A single tryptophan, on a helix at the edge of the site, is this target's most distinctive handhold: a broad aromatic side chain that can also take a hydrogen bond. Near it lie a greasy patch of phenylalanine and leucine and a strand with exposed backbone. The target is a nitroreductase family deazaflavin-dependent oxidoreductase from a Chloroflexota bacterium; the binder is a nanobody. All structures and binding outcomes here are computed by a model, not measured, so whether any of these proteins really binds is unknown.

Target: MTPPRPVLRVLWSLHRVLRRATGGHIGTRRAHGDRLGTLFLHTVGRKSGQPRANGLFYLVDGSDLVVVASNAGAETEPAWWLNLRDRPEAEVEIGGERQPVRARAANAGEAARLWPRLDAGNPEFIAYRAKARRPITVVILERRRPLPVDI
Starting binder: QVQLQESGGGLVQAGGSLRLSCAASGRINSDSIFGWFRQAPGKEREFVAAIYLSDGSTKYVDSVKGRFTISRDNSKNTVYLEMNSLKPEDTAVYYCGAVEYGTEYVSHEEIYQYWGQGTQVTVSS

Predicted complex (target, then binder):
Amino acid sequence: MTPPRPVLRVLWSLHRVLRRATGGHIGTRRAHGDRLGTLFLHTVGRKSGQPRANGLFYLVDGSDLVVVASNAGAETEPAWWLNLRDRPEAEVEIGGERQPVRARAANAGEAARLWPRLDAGNPEFIAYRAKARRPITVVILERRRPLPVDI
Amino acid sequence: QVQLQESGGGLVQAGGSLRLSCAASGRINSDSIFGWFRQAPGKEREFVAAIYLSDGSTKYVDSVKGRFTISRDNSKNTVYLEMNSLKPEDTAVYYCGAVEYGTEYVSHEEIYQYWGQGTQVTVSS
């Protein structure tokens, strides 16, 4: 059940005020519960072979990171998702720290479970899905385990 | 680390013009995006315009299209907002923001990593 518009605007406004109060310049955008964080996703351009990077909102789901290939509701998929379909091994940068991930599309069950959380963090995702006239992919970024050294 | 400083705000009559500047110091990635946002008293900070340093492409909120122009100097360390045909509803504190890489969320303040202190623009009727 989606909250009414006035409740969504109040929740979004409160998130903005808290963000400003905690000094929103760098590294304060870690995800927590349903609060979206920000990350930079580093991919390899599928045509050029050159490094690409994109700033995205994300959620944490267990050990996975969850991003949305929304392209802000445009009809075309974002290039970073096309890059990942070609080469799913990538890196995320959170708080200046890079870590390896492997990308995949969420399955239908995962998407159904994750969309309410994503919408709570950014209600504009609802509008993007209505605008795009295509399925918007929820993308799972599976964190790759580092070499087993200090557990 | 990037520091941003806005300048060029002031008081102007409706129909007038102002040019805002955003000077960046520190290391600027050539893929960086600069954005202008504004905040009227009691309102949320809202997107105005953005420019991609890599290729000079721009995005504007509909209410300023045709009146405002965002641009960059040749060094790419200063971004401008040329504001023409100003209206009282353009009255706000204008903030410059920057983000290191590209994003599809260029109109969302949450993506921006660095912010200036803001410059006041007041448009009298």
């Amino acid at each position: 059940m989606t909250p009414p518009r006035p409740v969504l605007r109040v929740l979004w406004s409160l998130h903005r005020v808290l963000r400003r109060a905690t000094g929103g310049h760098i590294g304060t955008r870690r995800a927590h519960g349903d609060r979206l964080g920000t990350l930079f996703l580093h991919t390899v351009g599928r045509k050029s072979g050159q490094p690409r990077a994109n700033g995205l909102f994300y959620l944490v789901d267990g050990s996975d990171l969850v991003v949305v290939a929304s392209n802000a509701g445009a009809e075309t998929e974002p290039a970073w998702w096309l890059n990942l379909r070609d080469r799913p091994e990538a890196e995320v940068e959170i708080g200046g720290e890079r870590q390896p991930v492997r990308a995949r599309a969420a399955n239908a069950g995962e998407a159904a479970r994750l969309w309410p959380r994503l919408d709570a963090g950014n209600p504009e995702f609802i509008a993007y899905r209505a605008k795009a006239r295509r399925p918007i992919t929820v993308v799972i970024l599976e964190r790759r385990r580092p070499l087993p050294v200090d557990i | 680390q990037v520091q941003l400083q806005e300048s060029g705000g002031g008081l102007v009559q409706a129909g007038g013009s102002l040019r805002l500047s955003c000077a960046a110091s520190g290391r600027i990635n050539s893929d960086s995006i600069f954005g202008w946002f504004r905040q009227a008293p009691g309102k949320e900070r809202e997107f105005v315009a953005a420019i991609y340093l890599s290729d000079g492409s721009t995005k504007y909120v509909d209410s300023v299209k045709g009146r405002f122009t965002i641009s960059r100097d040749n060094s790419k360390n200063t971004v401008y907002l040329e504001m023409n045909s100003l209206k009282p509803e353009d009255t706000a504190v204008y903030y410059c923001g920057a983000v290191e890489y590209g994003t599809e969320y260029v109109s969302h303040e949450e993506i921006y990593q660095y912010w200036g202190q803001g410059t006041q623009v007041t448009v009298s009727s």

Numbering runs sequentially along each chain, so the tryptophan is the target's Trp80. The binder's CDR3 loop does most of the work. Its Glu104 hydrogen-bonds to Trp80, its Tyr105 covers the target's Leu56, Phe57 and Phe125, and its Tyr101 lies against Phe40, His42 and Ala53. The starting binder is the first template. A mutant predicted to bind better becomes the new template; otherwise its changes are dropped.

Does a mutant with threonine in place of Tyr101, aspartate in place of Tyr112 and glutamate in place of Gln113 strengthen how the binder holds onto the target? In the template, Tyr101 touches the target's Phe40, His42 and Ala53, Tyr112 grazes Gly24 and His25, and Gln113 rests on Phe40.

No, binding is predicted to get much weaker. The model finds no pose it trusts, so the new contacts can't be read. One likely factor is that threonine lacks the aromatic ring that Tyr101 lays on Phe40.

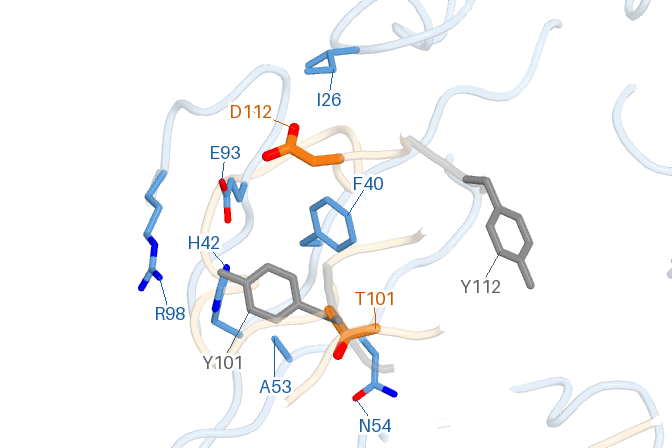
Threonine in place of Tyr101 and aspartate in place of Tyr112, laid onto the template's pose near the target's Phe40, His42 and Ala53, with old side chains gray, new ones orange and target residues blue. Here and below, any dashes link polar atoms that lie close in one sampled model; only those that persist from model to model count as bonds in the text.

You are asked to check a mutant with leucine in place of Glu100, glutamine in place of Ser107 and methionine in place of Ile111. Is it a better binder than the template? Glu100 and Ser107 make no steady contact with the target, while Ile111 sits on its Leu56 and Phe57.

Yes, it is the better binder by prediction, and all three changes enter the template. Met111 keeps Leu56 and Phe57 and adds the target's Ile26 and Gly55, Gln107 just reaches Glu124, and Leu100 still has no steady contact. Methionine's longer, flexible side chain may help it cover more of the greasy patch, though the three changes are not separated.

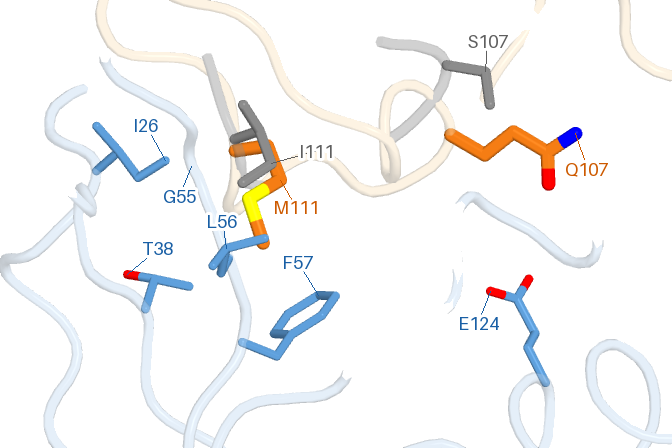
Methionine in place of Ile111 and glutamine in place of Ser107, with the target's Leu56, Phe57 and Glu124 among the residues drawn.

Is the mutant with alanine in place of Tyr101, valine in place of Thr103, and alanine in place of both Glu104 and Tyr105 a stronger binder? Tyr101 touches the target's Phe40 and Ala53. Thr103 hydrogen-bonds to the backbone of Gly55, Glu104 bonds to Trp80 and the backbone of Asn71, and Tyr105 covers Leu56, Phe57 and Phe125 while bonding to Ser70.

No, it is predicted to be a far weaker binder. The whole pose shifts: Ala104 and Ala105 now meet the target's Phe57, and the bond from the binder's His108 to Glu124 is gone. Alanine is probably too small and too plain to replace either the charge or the ring.

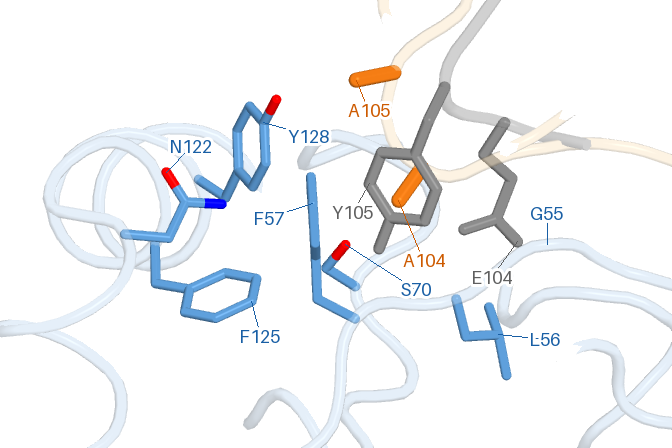
Alanine in place of Glu104 and of Tyr105, near the target's Leu56, Phe57, Ser70 and Phe125.

Briefly: phenylalanine in place of Tyr101 plus tryptophan in place of Tyr112, and binding? Tyr101 lies on the target's Phe40 and Ala53; Tyr112 brushes Gly24, His25 and Ile26.

The prediction is that this impairs it. Yet Phe101 keeps both neighbors, and Trp112 even gains a backbone-to-backbone hydrogen bond with the target's His25. The contacts don't explain the loss, and either change could be responsible.

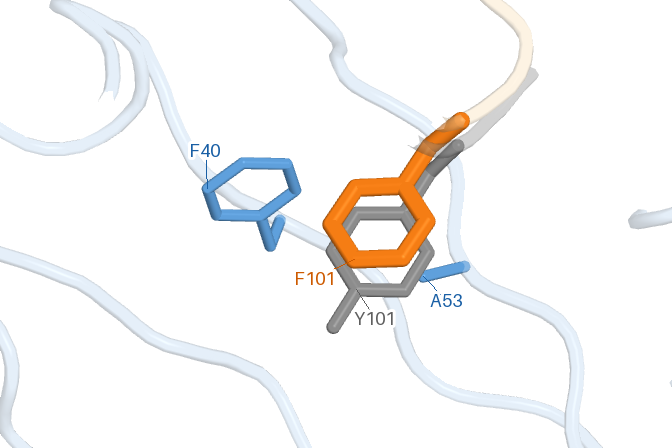
Phenylalanine in place of Tyr101, beside the target's Phe40 and Ala53.

Rank the mutant with leucine in place of Glu104, methionine in place of Gln113 and glutamine in place of Tyr114 against the template: which binds the target more strongly? Glu104 bonds to the target's Trp80 and the backbone of Asn71, Gln113 touches Ile26 and Phe40, and Tyr114 skims Gly24.

The template is expected to bind more strongly. Leu104 still leans on Asn71 but makes neither hydrogen bond, as a purely greasy side chain cannot. Met113 keeps only Phe40, Gln114 still skims Gly24, and the binder's Tyr105 loses Phe125. Tyr101 gains a hydrogen bond to the target's Glu93, which evidently doesn't make up the difference.

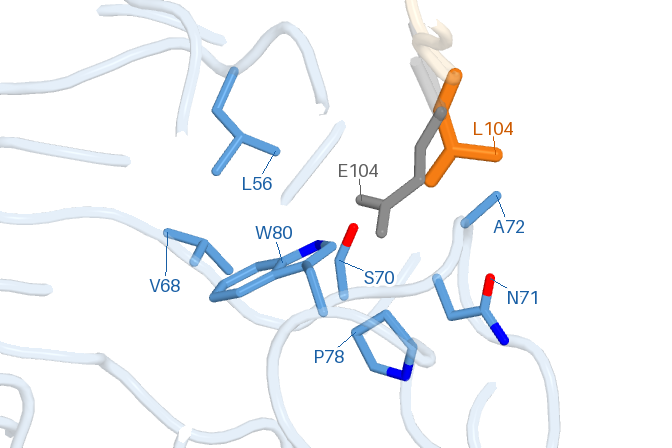
Leucine in place of Glu104, near the target's Ser70, Asn71 and Trp80.

Does glutamine in place of Met111, together with lysine in place of Tyr112, strengthen binding? Met111 spans the target's Ile26, Gly55, Leu56 and Phe57, and Tyr112 lightly meets Gly24, His25 and Ile26.

No, binding is predicted to become much weaker, and the modelled pose is too uncertain to interpret. Glutamine's polar end is probably a poor match for the greasy surface under Met111, but the lysine may matter too.

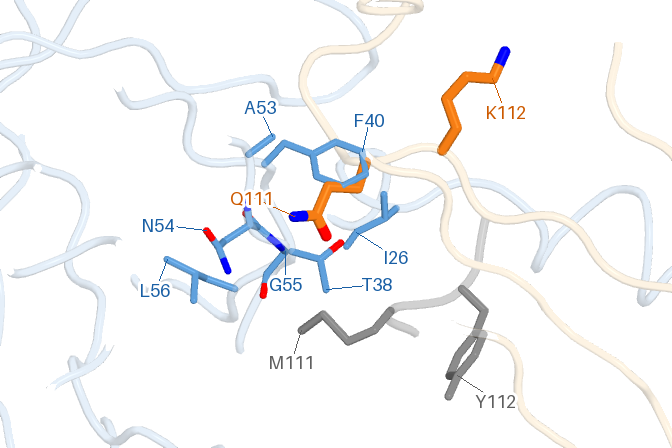
Glutamine in place of Met111 and lysine in place of Tyr112, laid onto the template's pose near the target's Ile26, Gly55 and Leu56.

Next to check is a mutant with leucine in place of Tyr105, glycine in place of His108 and aspartate in place of Glu110. Is it a better binder than the template? Tyr105 covers the target's Leu56, Phe57 and Phe125 and bonds to Ser70; His108 touches Phe57 and bonds to Glu124; Glu110 touches Phe57 and forms a salt bridge with Arg29.

No, it is predicted to be a much poorer binder, again without a dependable pose. Glycine has no side chain with which to keep what His108 holds, which may be part of the cause.

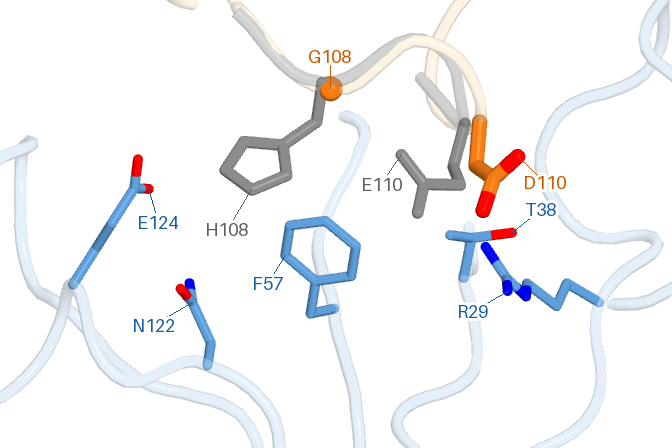
Aspartate in place of Glu110 and glycine in place of His108, laid onto the template's pose near the target's Arg29, Phe57 and Glu124.

Is the mutant with tryptophan in place of Tyr101 and histidine in place of Tyr105 a stronger binder? Tyr101 rests on the target's Phe40 and Ala53, while Tyr105 spans Leu56, Phe57 and Phe125 and bonds to Ser70.

No, the prediction is a weaker binder. Trp101 keeps both of its neighbors, but His105 loses Leu56 and the bond to Ser70, and the backbone bond between the binder's Gly102 and the target's Ala53 disappears. Histidine's smaller ring probably covers less of the patch.

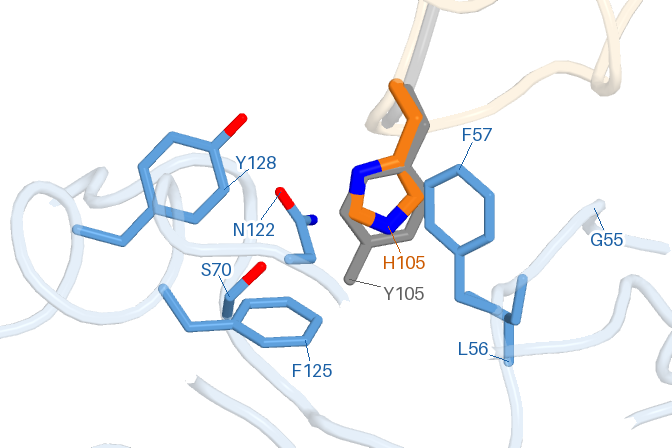
Histidine in place of Tyr105, near the target's Leu56, Phe57, Ser70 and Phe125.

Briefly: methionine in place of Val99, arginine in place of Gly102 and proline in place of Tyr105, and binding? Val99 touches the target's Phe40, Gly102 pairs backbone to backbone with Ala53 and Gly55, and Tyr105 covers Leu56, Phe57 and Phe125 and bonds to Ser70.

It is predicted to be badly impaired, and no placement of the mutant is reliable. Proline offers neither an aromatic ring nor a hydroxyl, a likely handicap at 105, though the other two changes remain possible culprits.

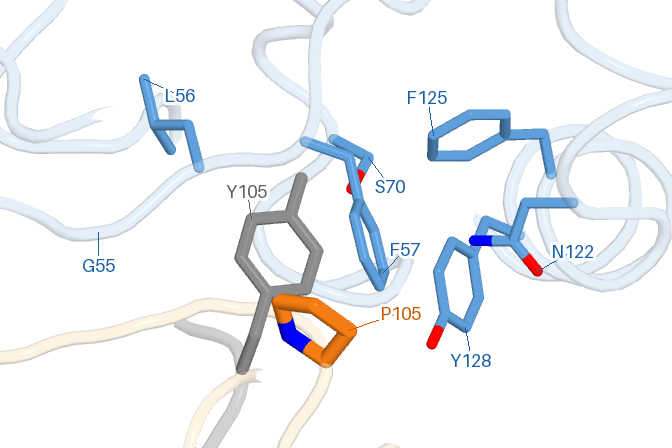
Proline in place of Tyr105, near the target's Leu56, Phe57, Ser70 and Phe125.

Rank the mutant with lysine in place of Asp31, asparagine in place of Gly102, valine in place of Glu110 and phenylalanine in place of Tyr112 against the template. Asp31, in CDR1, grazes the target's Arg52. Gly102 pairs with the backbone of Ala53 and Gly55, Glu110 touches Phe57 and forms a salt bridge with Arg29, and Tyr112 brushes Gly24, His25 and Ile26.

The template is predicted to bind far more strongly, and the mutant's pose can't be trusted. Lysine at 31 puts a positive charge near the positive Arg52, which may hurt, but four changes at once leave the cause open.

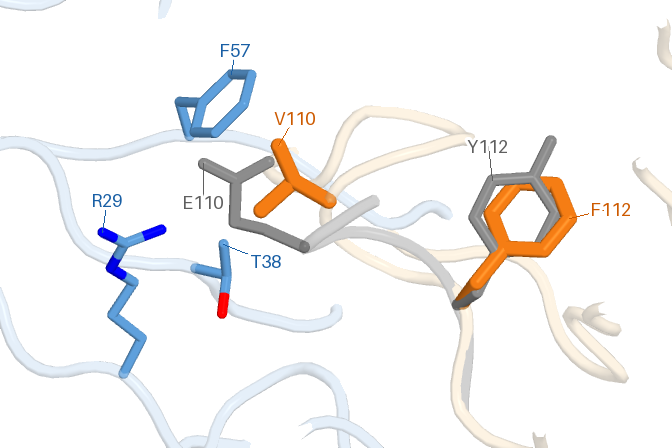
Valine in place of Glu110 and phenylalanine in place of Tyr112, laid onto the template's pose near the target's Arg29, Thr38 and Phe57.

Does a mutant with leucine in place of Tyr101, aspartate in place of Thr103 and leucine in place of Tyr112 hold the target more tightly? Tyr101 lies on the target's Phe40 and Ala53, Thr103 sits on Gly55 and bonds to its backbone, and Tyr112 lightly meets Gly24, His25 and Ile26.

No, binding is predicted to drop sharply, with no clear pose to examine. Leucine is greasy but not aromatic, so it may be a poor partner for Phe40; the new charge at 103 could also contribute.

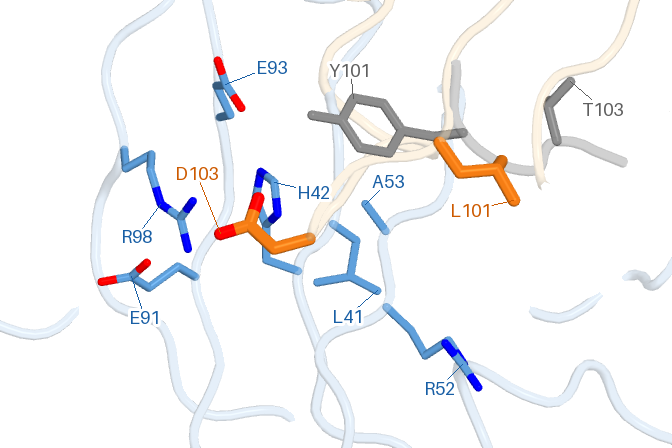
Aspartate in place of Thr103 and leucine in place of Tyr101, laid onto the template's pose near the target's His42, Arg52 and Ala53.

Now check isoleucine in place of Tyr101, Thr103 and Tyr105, with serine in place of Tyr114. Is this mutant better than the template? Tyr101 touches the target's Phe40 and Ala53, Thr103 bonds to the backbone of Gly55, Tyr105 covers Leu56, Phe57 and Phe125 and bonds to Ser70, and Tyr114 skims Gly24.

No, it is a far poorer binder by prediction, and its modelled position is unreliable. Isoleucine can't make the side-chain hydrogen bonds of Thr103 and Tyr105, a probable part of the loss.

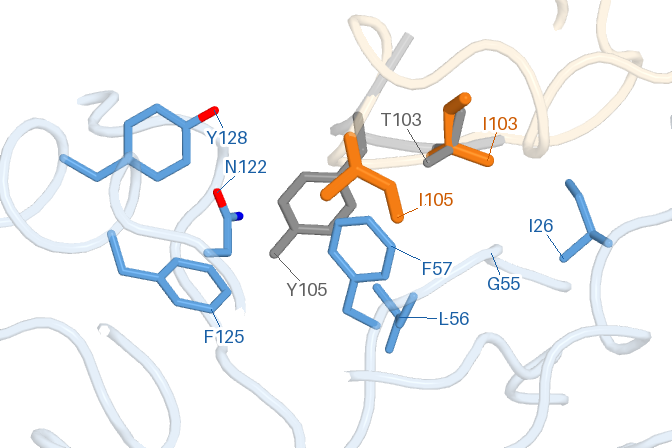
Isoleucine in place of Tyr105 and of Thr103, near the target's Gly55, Leu56, Phe57 and Phe125.

Is the mutant with tryptophan in place of Leu53, threonine in place of Val99, glutamate in place of Gly102 and histidine in place of Gln113 a stronger binder? Leu53, in CDR2, has no steady contact. Val99 touches the target's Phe40, Gly102 pairs with the backbone of Ala53 and Gly55, and Gln113 meets Ile26 and Phe40.

No, it is predicted to bind about as well, so the template stays. Trp53 still reaches nothing steadily, Thr99 only grazes Phe40, Glu102 keeps the backbone pairing with Gly55 but not Ala53, and His113 moves to His25. Backbone pairing doesn't depend on a particular side chain, which may be why glutamate is tolerated at 102.

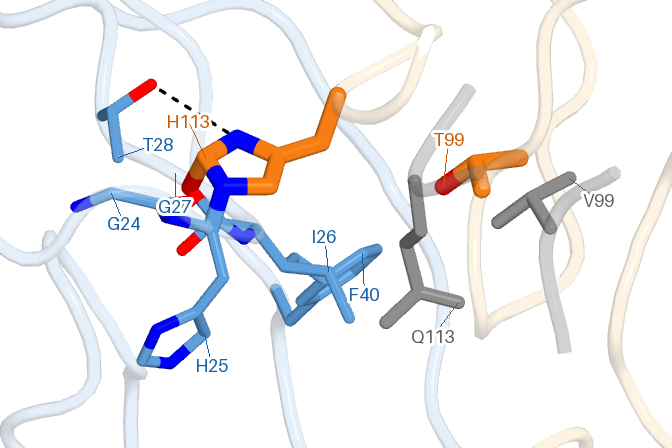
Histidine in place of Gln113 and threonine in place of Val99, near the target's His25, Ile26 and Phe40.

Briefly: serine in place of Val99 and glutamate in place of Gly102, and binding? Val99 rests on the target's Phe40, and Gly102 pairs with the backbone of Ala53 and Gly55.

The prediction is an improvement, and both changes join the template. The contacts don't explain it: Ser99 touches nothing steadily, Glu102 keeps only Gly55, and the binder's Glu110 lets go of Phe57.

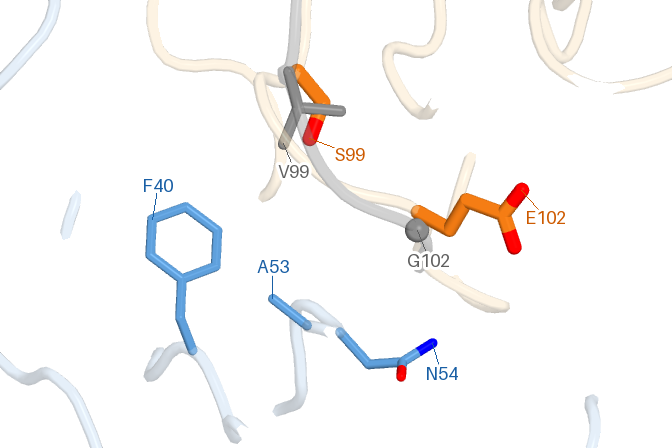
Glutamate in place of Gly102 and serine in place of Val99, near the target's Phe40, Ala53 and Asn54.

Rank the mutant with glutamate in place of Tyr101, threonine in place of Glu104, phenylalanine in place of Tyr105 and aspartate in place of Glu110 against the template. Tyr101 touches the target's Phe40, His42 and Ala53; Glu104 bonds to Trp80 and the backbone of Asn71; Tyr105 covers Leu56, Phe57 and Phe125 and bonds to Ser70; Glu110 forms a salt bridge with Arg29.

The template is predicted to bind far more strongly. The pose shifts. Glu101 gains a salt bridge with the target's Arg52, Thr104 meets only Ala72, Phe105 keeps Phe57 and Phe125 and adds Tyr128, and Asp110 bonds to Thr38. The binder's Thr103 loses Gly55 altogether. One new salt bridge apparently can't repay the lost contacts.

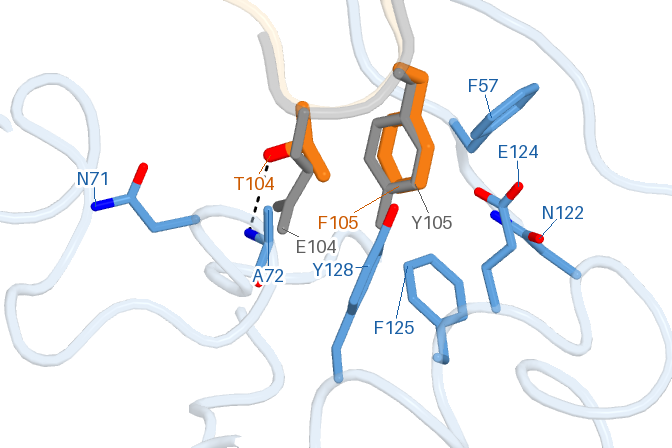
Phenylalanine in place of Tyr105 and threonine in place of Glu104, with the old binder laid onto the new pose near the target's Phe57, Asn71 and Phe125.

Does tyrosine in place of Thr103, with serine in place of Glu109, strengthen the binder's hold? Thr103 sits on the target's Gly55 and bonds to its backbone; Glu109 has no steady contact.

No, binding is predicted to be much weaker, and the pose is left unresolved. Tyrosine keeps a hydroxyl but is far bulkier than threonine, so size is the likelier problem at 103.

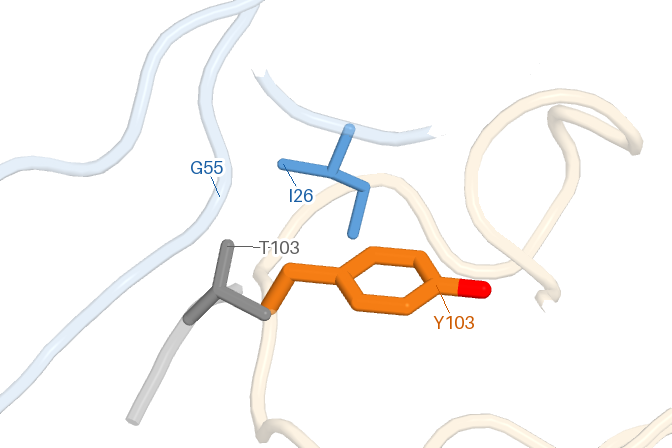
Tyrosine in place of Thr103, near the target's Ile26 and Gly55.

Another mutant to check carries tryptophan in place of Leu53, arginine in place of Ser57, phenylalanine in place of Val106 and serine in place of Tyr114. Is it a better binder than the template? Only Tyr114 touches the target steadily, at Gly24; Leu53 and Ser57, both in CDR2, and Val106 do not.

Yes, it is the better binder by prediction, and all four changes join the template. None of the new residues makes a steady contact, and the binder's Gln107 and Glu110 lose their bonds to the target's Tyr128 and Arg29. The gain is therefore unexplained by contacts.

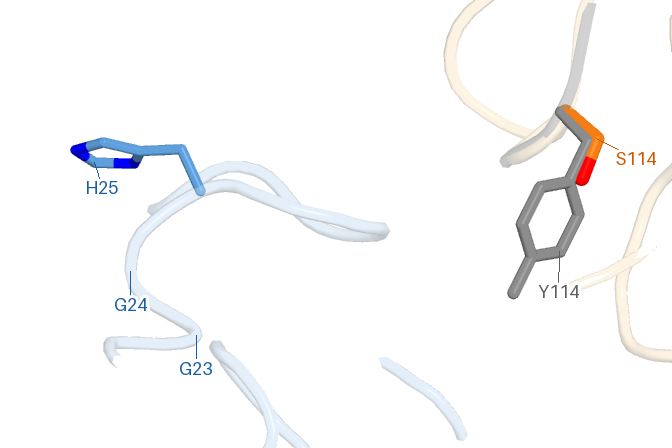
Serine in place of Tyr114, near the target's Gly23, Gly24 and His25.

Is the mutant with lysine in place of Glu104, threonine in place of Tyr105 and leucine in place of Met111 a stronger binder? Glu104 bonds to the target's Ser70, Trp80 and the backbone of Asn71. Tyr105 covers Leu56, Phe57 and Phe125 and bonds to Ser70, and Met111 spans Thr38, Gly55, Leu56 and Phe57.

No, it is predicted to be a far weaker binder, with no pose firm enough to read. Lysine reverses the charge at 104, a plausible cause, though the lost ring at 105 may count as much.

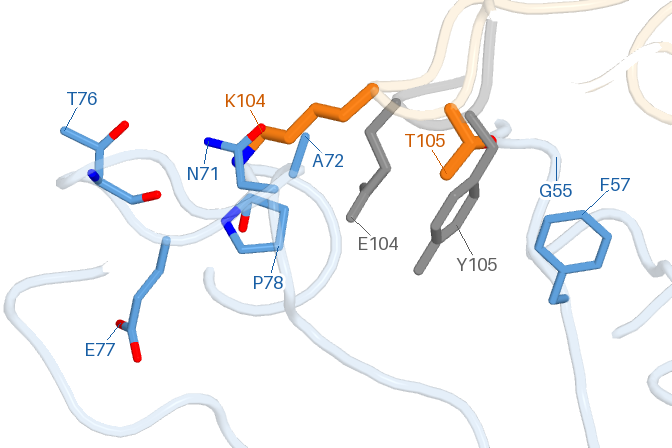
Threonine in place of Tyr105 and lysine in place of Glu104, laid onto the template's pose near the target's Phe57, Asn71 and Ala72.

The last template is therefore the overall best, predicted to bind far better than the starting binder.

Final binder: QVQLQESGGGLVQAGGSLRLSCAASGRINSDSIFGWFRQAPGKEREFVAAIYWSDGRTKYVDSVKGRFTISRDNSKNTVYLEMNSLKPEDTAVYYCGASLYETEYFQHEEMYQSWGQGTQVTVSS

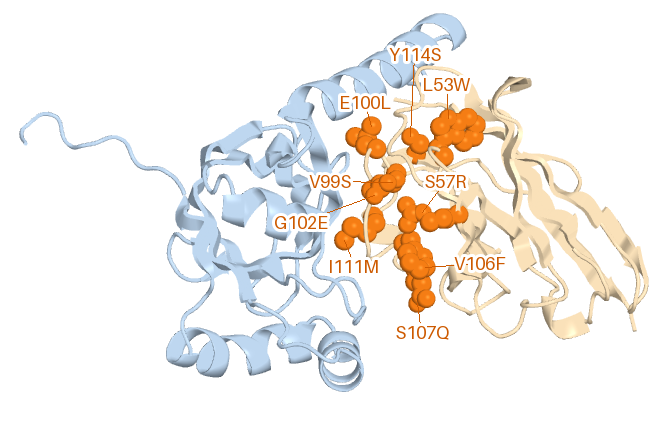
The whole final complex, with the target pale blue, the binder pale orange and the side chains that differ from the start shown as orange spheres.

What does this target want from a binder? The predictions favor a CDR3 that keeps tyrosine at 101 against Phe40, His42 and Ala53, and tyrosine at 105, whose ring covers Leu56, Phe57 and Phe125 while it bonds to Ser70. They favor a small side chain with a hydroxyl, threonine, at 103 beside Gly55, and glutamate at 104 for Ser70, Asn71 and Trp80. Every mutant that alters any of these four is predicted to be weaker, even when the substitute is aromatic at 101 or 105. Methionine suits 111, over the greasy patch; glutamine and leucine there appear only in much weaker mutants.

Position 102 accepts glutamate while keeping its backbone pairing with Gly55, whereas arginine and asparagine appear only in failing combinations. His108 and Glu110 are less certain, since they change only alongside other residues. What to avoid, on these predictions, is trimming the two tyrosines, removing or reversing the charge at 104, and adding bulk at 103. No change is tested alone, so each lesson is a strong hint rather than a proof, and some of the gains come from residues that barely meet the target at all.